# Mutations in a minibinder against an Actinomycetes DUF1877 domain-containing protein

The starting design was an 81-residue minibinder that laid three helices against its target, a DUF1877 domain-containing protein from Actinomycetes. All structures and binding changes described here were computed, not measured in the laboratory.

Target sequence: MGMTWDGWALTGAEASAVRADPESIWERLNADRTSPSAVDLDKAWHGIHWLLTGDPWTTEGPLASVIFGGEELDGNFGYGPPRLLDPSGVAAIAAALADVDPTTLRARFDPAAMASAEVYPDIWDDADSFAGYLAPNFVAVKEFYRAAAERGQWVLQLLH

Starting binder sequence: MSRKHRVFEVKMGEFELENAEKYIELYNKNPGKKKKAARDLLIILFSYSASVIKEVYEALKNGAKVTFRIEGDKVVVEVRD

A model of the two together, with the target as the first chain:
């Protein structure tokens, strides 16, 4: 059991439908999330956030918006409301991520600093936590935002 | 110090309150899990108020007395320097 982060790239019609009925997000959580329009970061979200921003809690700038962006919707899923990024926010995120790769993040990876900042779920002293866990999840979310931006899509984020 | 007693109230939904209640109980009653429970509470609170979290996170890191409780549909956080 743990706190997991999911993202969905949505058309304008889909974004309108979710805004009108946030309870429909339960159906998305129960569906197959292996499509290119969805990304499941599992518990990697806080580590990715810290590596991108240097801070466990900042919401400032497009790099913080990767995990904690967008407008709050109604709905209760256990770990905060769903958040919806419009296409301009998605494009800003994709542009900011274009200059970031796993080598950039590896240079910032510091298990002692991450443990001291209390980055969830505190597995960072494991030898494989960067290369086997954070890096592949970052590659997945970077590609997710790039593709969503290319298509002019919205992004729905949820911690649950 | 110049810091004072501060009180924050964060309204949240039913599922979030159920999760928060579990972490508050751990925070209050289990010294070995207190630090982990506080982190998990910060994650829930962060979804509703980033400014409250910066204040509470810094207070916890600096060893201030921080208490959490539920009042109705809110988590109430008190910080005492």
């Amino acid at each position: 059991m743990g706190m997991t982060w999911d993202g969905w790239a949505l058309t304008g019609a889909e974004a309108s439908a979710v805004r009108a009925d946030p309870e429909s997000i339960w159906e998305r959580l129960n569906a197959d999330r292996t499509s290119p329009s969805a990304v499941d970061l599992d518990k990697a979200w806080h580590g990715i956030h810290w590596l991108l921003t240097g801070d466990p809690w900042t919401t400032e700038g497009p790099l913080a918006s990767v995990i904690f962006g967008g407008e709050e919707l109604d709905g209760n899923f256990g770990y905060g409301p769903p958040r919806l990024l419009d296409p301009s926010g998605v494009a800003a995120i994709a542009a900011a991520l274009a200059d970031v790769d796993p080598t950039t993040l590896r240079a910032r990876f510091d298990p002692a600093a991450m443990a001291s900042a209390e980055v969830y779920p505190d597995i960072w002293d494991d030898a494989d936590s960067f290369a086997g866990y954070l890096a592949p999840n970052f590659v997945a979310v970077k590609e997710f935002y790039r593709a969503a931006a290319e298509r002019g899509q919205w992004v729905l984020q949820l911690l649950h | 110090m110049s810091r004072k007693h501060r009180v924050f109230e964060v309204k949240m939904g039913e599922f979030e309150l159920e999760n928060a209640e579990k972490y508050i109980e751990l925070y209050n009653k289990n010294p070995g899990k207190k630090k982990k429970a506080a982190r998990d509470l910060l994650i829930i609170l962060f979804s509703y108020s980033a400014s409250v979290i910066k204040e509470v996170y810094e207070a916890l890191k600096n060893g201030a007395k921080v208490t959490f409780r539920i009042e109705g549909d809110k988590v109430v956080v008190e910080v005492r320097d």

Binder helix 1 followed the target loop from N76 to G80, contacting it through F15, E16, N19 and Y23. Helix 2 set I43 among target M3, W45, W57 and Y120, and F46 against target W57, T59 and F68. Helix 3 also met target W57, through I53 and Y57. This design served as the initial lead.

## D40L

Applying D40L to the binder was predicted to weaken binding, and the candidate was dropped. The helix 2 aspartate had rested against target M3. Although leucine might seem a natural partner for methionine, the candidate could not be placed reliably, so the loss went unexplained.

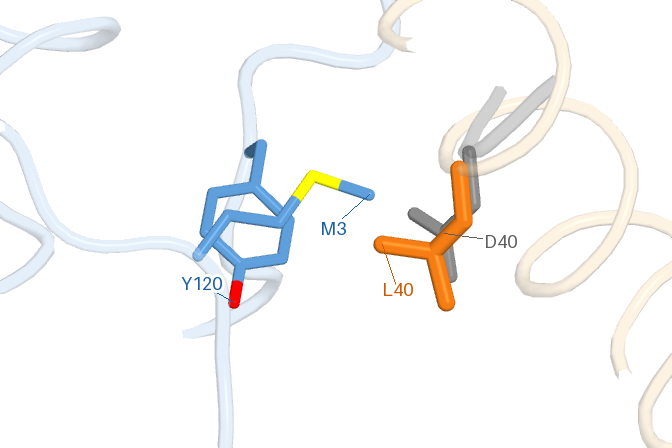
Binder mutation D40L is shown with the old side chain in gray, the new one in orange, and target M3 and Y120 in blue. Each close-up shows one of several predicted models, with close polar atoms joined by dashes; the text goes by what most predictions agree on, which may be fewer bonds.

## G13D

Candidate G13D had far lower predicted affinity than the current lead and was discarded. The backbone of this loop glycine had hydrogen-bonded to target N76, whereas aspartate gave no dependable binding geometry. The loop may have needed glycine's flexibility or small size.

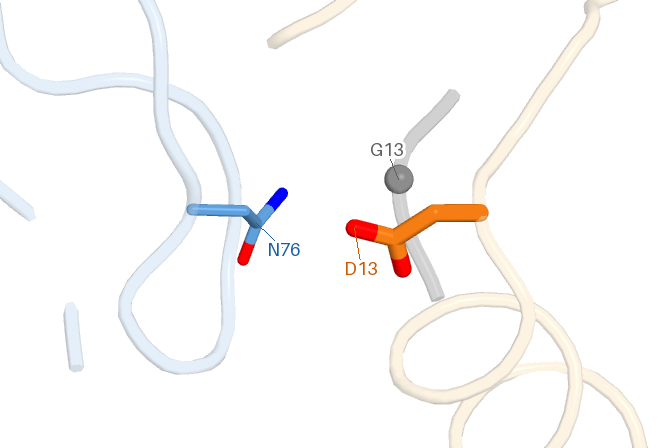
Binder mutation G13D is shown with target N76.

## F15L and K35R

After F15L and K35R, the binder was predicted to bind more tightly, and this candidate became the current lead. On helix 1, leucine kept phenylalanine's contacts with target W26 and F77 but not N76. On helix 2, arginine formed a salt bridge with target E118, which lysine had only grazed. This comparison alone could not apportion the gain.

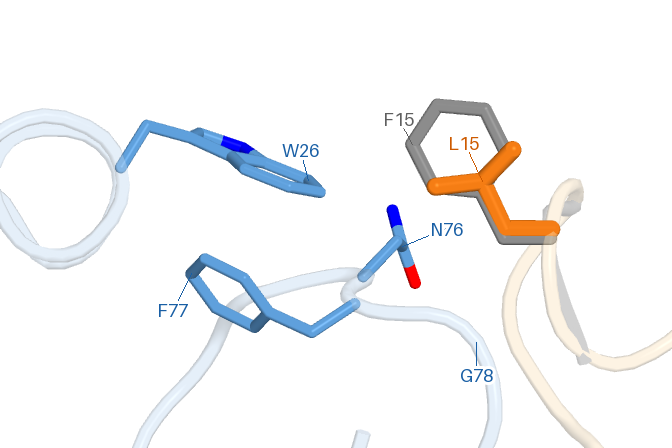
Binder mutation F15L is shown with target W26, N76, F77 and G78.

## F46H

The F46H candidate's modelled engagement with the target strengthened, making it the current lead. Histidine preserved the helix 2 packing against target W57 and F68, gave up T59, and added a hydrogen bond to the W57 backbone. The site appeared to suit a flat ring that also carried a polar group.

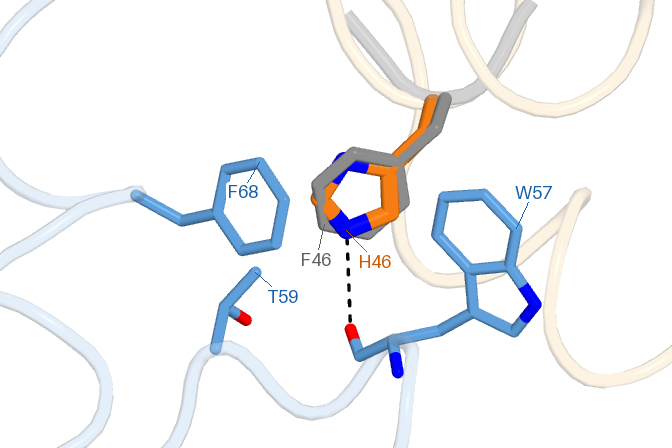
Binder mutation F46H is shown with target W57, T59 and F68.

## K54L

With K54L applied, predicted binding went down, and lysine was retained. This helix 3 lysine had made no consistent target contact, and leucine only brushed target W57. The contacts did not account for the decline.

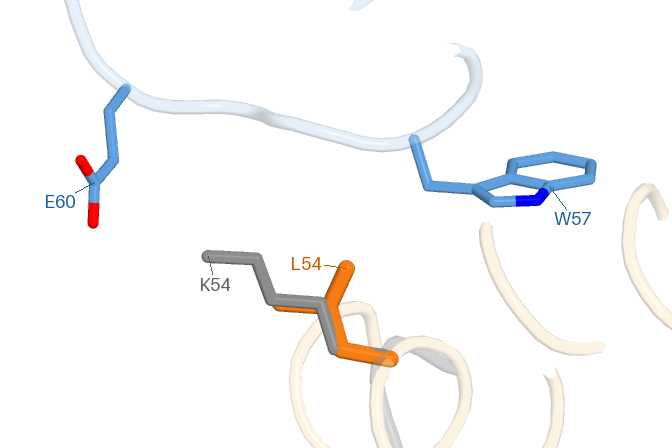
Binder mutation K54L is shown with target W57 and E60.

## N19Q and R35Q

The candidate carrying N19Q and R35Q had much lower computed affinity than the current lead and was set aside. On helix 1, the longer Q19 lost asparagine's hydrogen bond to the target G78 backbone and bonded to Y79 instead. Binder Q35 replaced the salt bridge to target E118 with a hydrogen bond. Asparagine's shorter reach may have fitted the loop better, but neither mutation was tested alone.

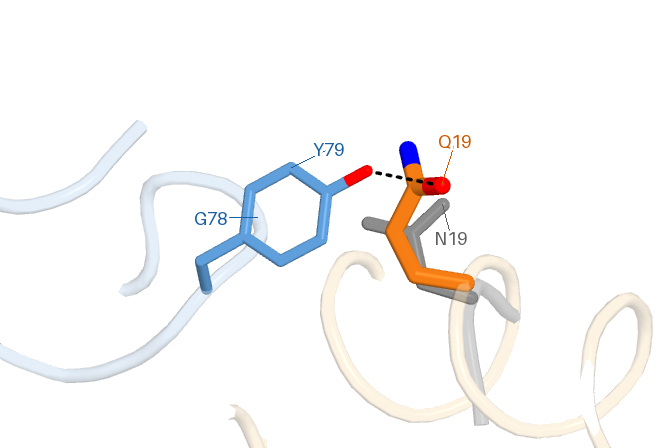
Binder mutation N19Q is shown with target G78 and Y79.

## E16Y and Y57L

After E16Y and Y57L, the binder was expected to bind far more loosely, and neither was kept. In the current lead, E16 lay along the target loop, hydrogen-bonding to the backbone of F77, G78 and G80. Binder Y57 rested on target P56 and W57 and bonded to the A117 backbone. The candidate yielded no trustworthy complex, and either mutation could have been responsible.

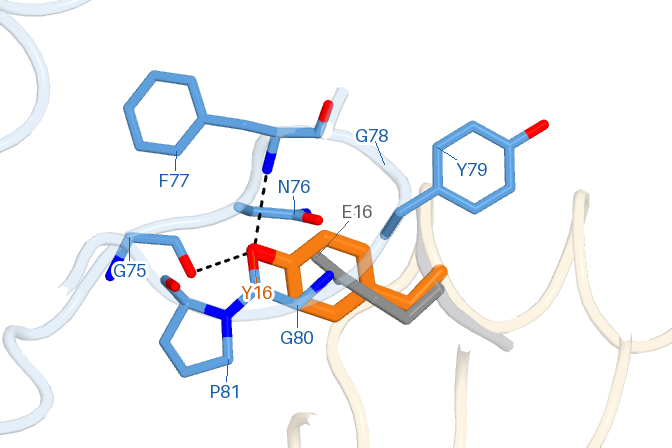
Binder mutation E16Y is shown with the target segment from G75 to P81.

## E16R

The E16R candidate's predicted engagement faded sharply, leaving the current lead in place. No reliable arrangement emerged for arginine. Longer than glutamate and a hydrogen-bond donor rather than an acceptor, it probably could not reproduce the bonds to the target backbone.

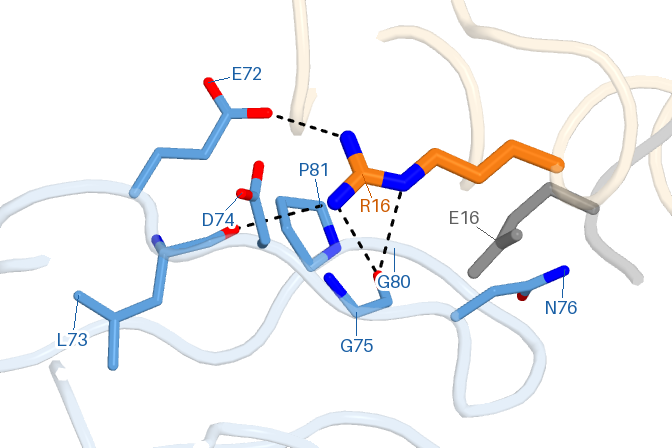
Binder mutation E16R is shown with target E72 through N76, G80 and P81.

## H46Q

Introducing H46Q was predicted to reduce binding greatly, so histidine stayed. Glutamine still touched target W57 and F68 but made no hydrogen bond to the W57 backbone. Polarity alone seemed insufficient, perhaps because a rigid ring was needed to orient the bonding group.

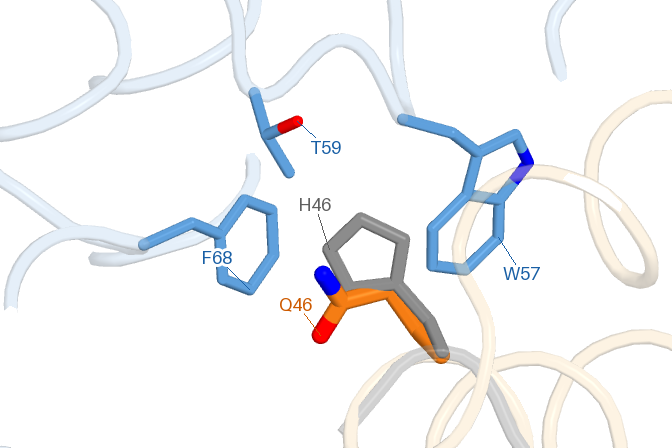
Binder mutation H46Q is shown with target W57, T59 and F68.

## E16L

Candidate E16L fell far below the current lead in computed affinity and was rejected. Its position on the target was uncertain. Leucine offered bulk comparable to glutamate's without the side-chain hydrogen bonds, plausibly a poor exchange beside the polar backbone of target F77, G78 and G80.

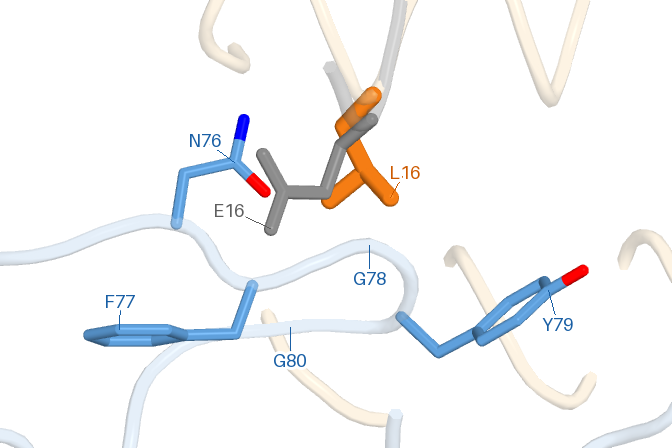
Binder mutation E16L is shown with target N76 through G80.

## R35K

After R35K, the binder was predicted to bind about as before, and the current lead kept arginine. The restored lysine lost the salt bridge and scarcely reached target E118. That bridge therefore seemed dispensable, pointing to F15L as the likely source of the earlier joint gain.

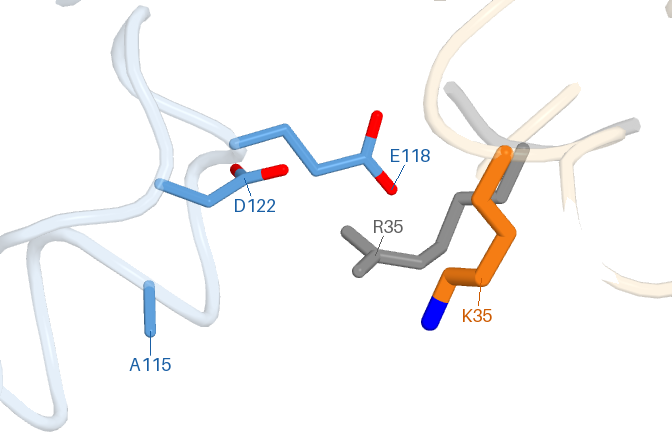
Binder mutation R35K is shown with target A115, E118 and D122.

## E16A

The E16A candidate's modelled engagement intensified, and it became the current lead. Alanine gave up glutamate's hydrogen bonds and only lightly touched target F77 and G78. Elsewhere, the backbones of binder E14 and L15 gained hydrogen bonds to target N76, and binder Y48 gained one to the target F77 backbone, while binder Y23 lost its bond to target Y79.

A small side chain may have let helix 1 settle differently against the loop. On this reading, glutamate had partly offset its bulk through hydrogen bonding, whereas leucine, arginine and possibly tyrosine could not.

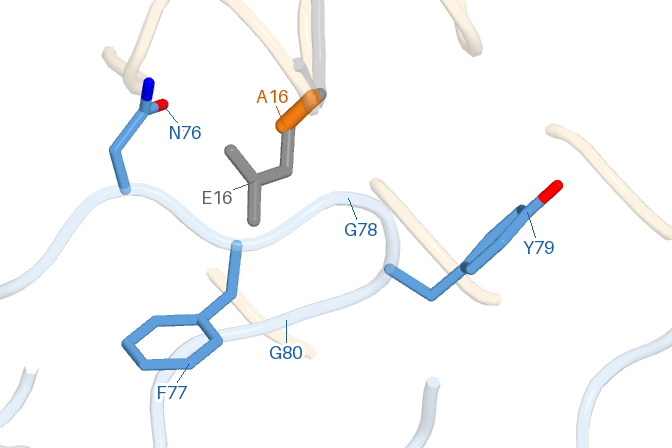
Binder mutation E16A is shown with target N76 through G80.

## K36M and H46M

When K36M and H46M were applied, predicted binding dropped steeply, and both were discarded. On helix 2, M36 lost lysine's faint contact with target D122. Binder M46 lay against target W57, T59 and F68 without histidine's backbone bond. Binder S47 gained contact with target G80, but binder Y48 lost its bond to target F77. The result resembled that of H46Q, although K36M may have contributed.

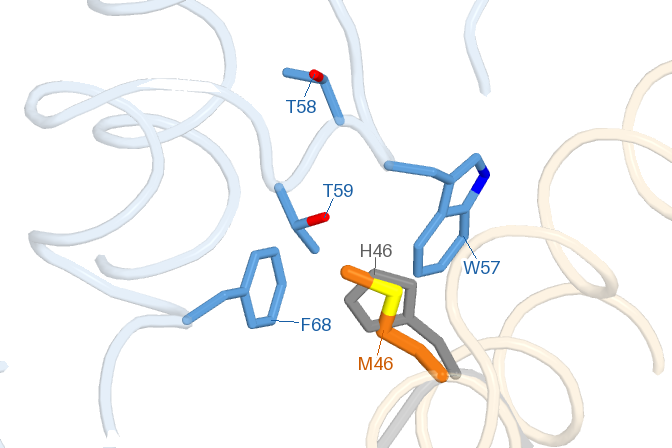
Binder mutation H46M is shown with target W57, T58, T59 and F68.

## R35K and Y57F

The candidate combining R35K and Y57F had predicted affinity similar to the current lead's and did not replace it. Lysine, like arginine in this background, simply rested against target E118. Phenylalanine lost the hydrogen bond to the target A117 backbone but still covered P56, W57 and A117, and also reached E118. The ring thus appeared to matter more than the hydroxyl.

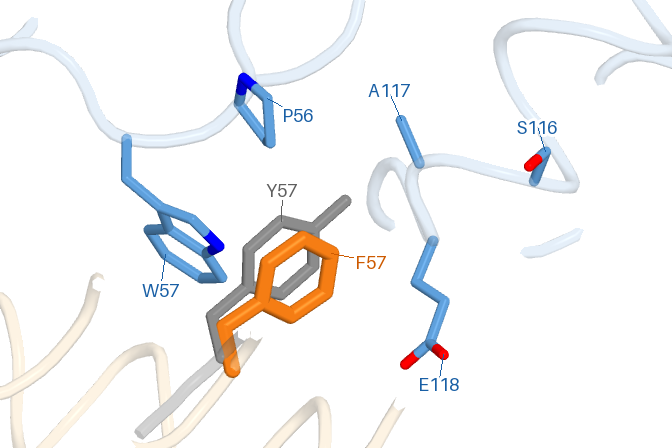
Binder mutation Y57F is shown with target P56, W57, S116, A117 and E118.

## R35K and H46F

After R35K and H46F, the binder was expected to bind more loosely, and the current lead stood. Lysine maintained contact with target E118, while phenylalanine regained target T59 but forfeited the W57 backbone bond. Because R35K alone had been about neutral earlier, H46F was the likelier cause.

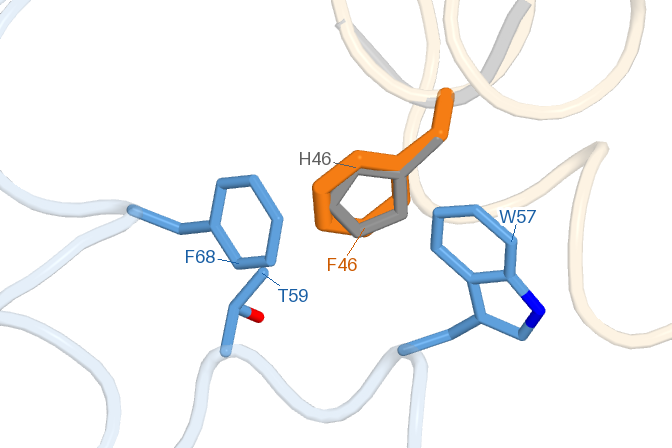
Binder mutation H46F is shown with target W57, T59 and F68.

## L15M and H46W

With L15M and H46W, modelled engagement remained roughly steady, and neither was adopted. Methionine kept leucine's contacts with target N76 and F77 and added W26 and G78. Tryptophan preserved histidine's packing and its bond to the target W57 backbone while reaching W45 and H49, and binder A50 met target F68. The broader contact brought no clear benefit, although opposing effects of the two mutations could not be excluded.

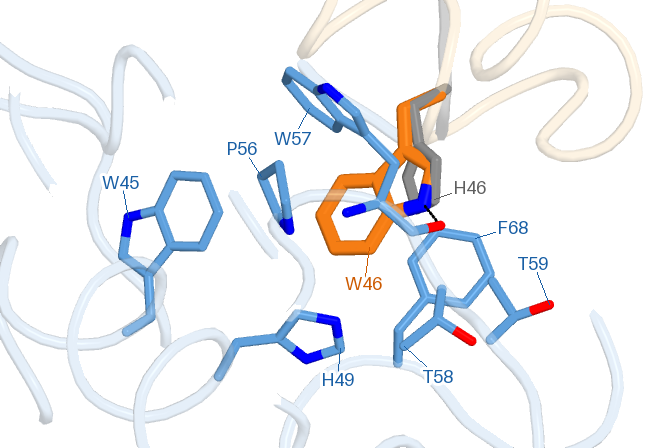
Binder mutation H46W is shown with target W45, H49, P56 through T59, and F68.

## Final design: F15L, E16A, K35R and F46H

The best design carried F15L, E16A, K35R and F46H. It was predicted to bind far better than the starting design, and its interface was modelled with confidence.

Final binder sequence: MSRKHRVFEVKMGELALENAEKYIELYNKNPGKKRKAARDLLIILHSYSASVIKEVYEALKNGAKVTFRIEGDKVVVEVRD

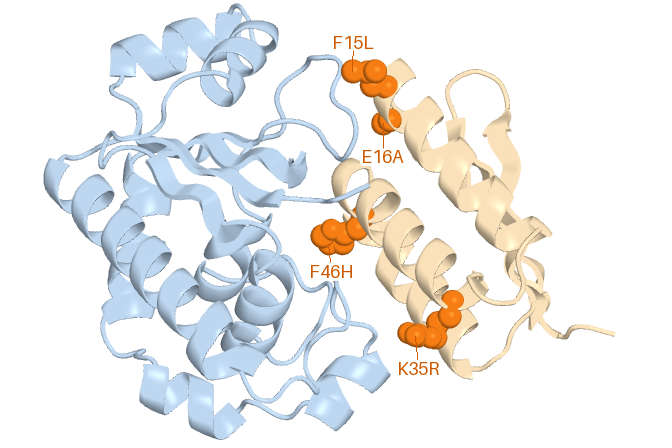
The whole final complex is shown with the target in pale blue, the binder in pale orange, and the side chains that differ from the start as orange spheres.

## What the predictions favored

Along the target loop from N76 to P81, the predictions favored a small alanine at binder position 16, leucine at 15, and hydrogen bonds to the target backbone from binder N19, S47 and Y48. Leucine and arginine at 16 were strongly disfavored, as was aspartate in place of binder G13. E16Y and N19Q warranted caution, although each was tested only in a pair.

Around target W57, binder L42, I43, I53 and Y57 supplied hydrophobic packing, and phenylalanine appeared acceptable at 57. At binder position 46, the predictions favored a ring able to hydrogen-bond to the target W57 backbone, meaning histidine or possibly tryptophan. Candidates with phenylalanine, glutamine or methionine there lacked that bond and fared worse. Either arginine or lysine served at binder position 35, whereas leucine was best avoided at 40 and 54.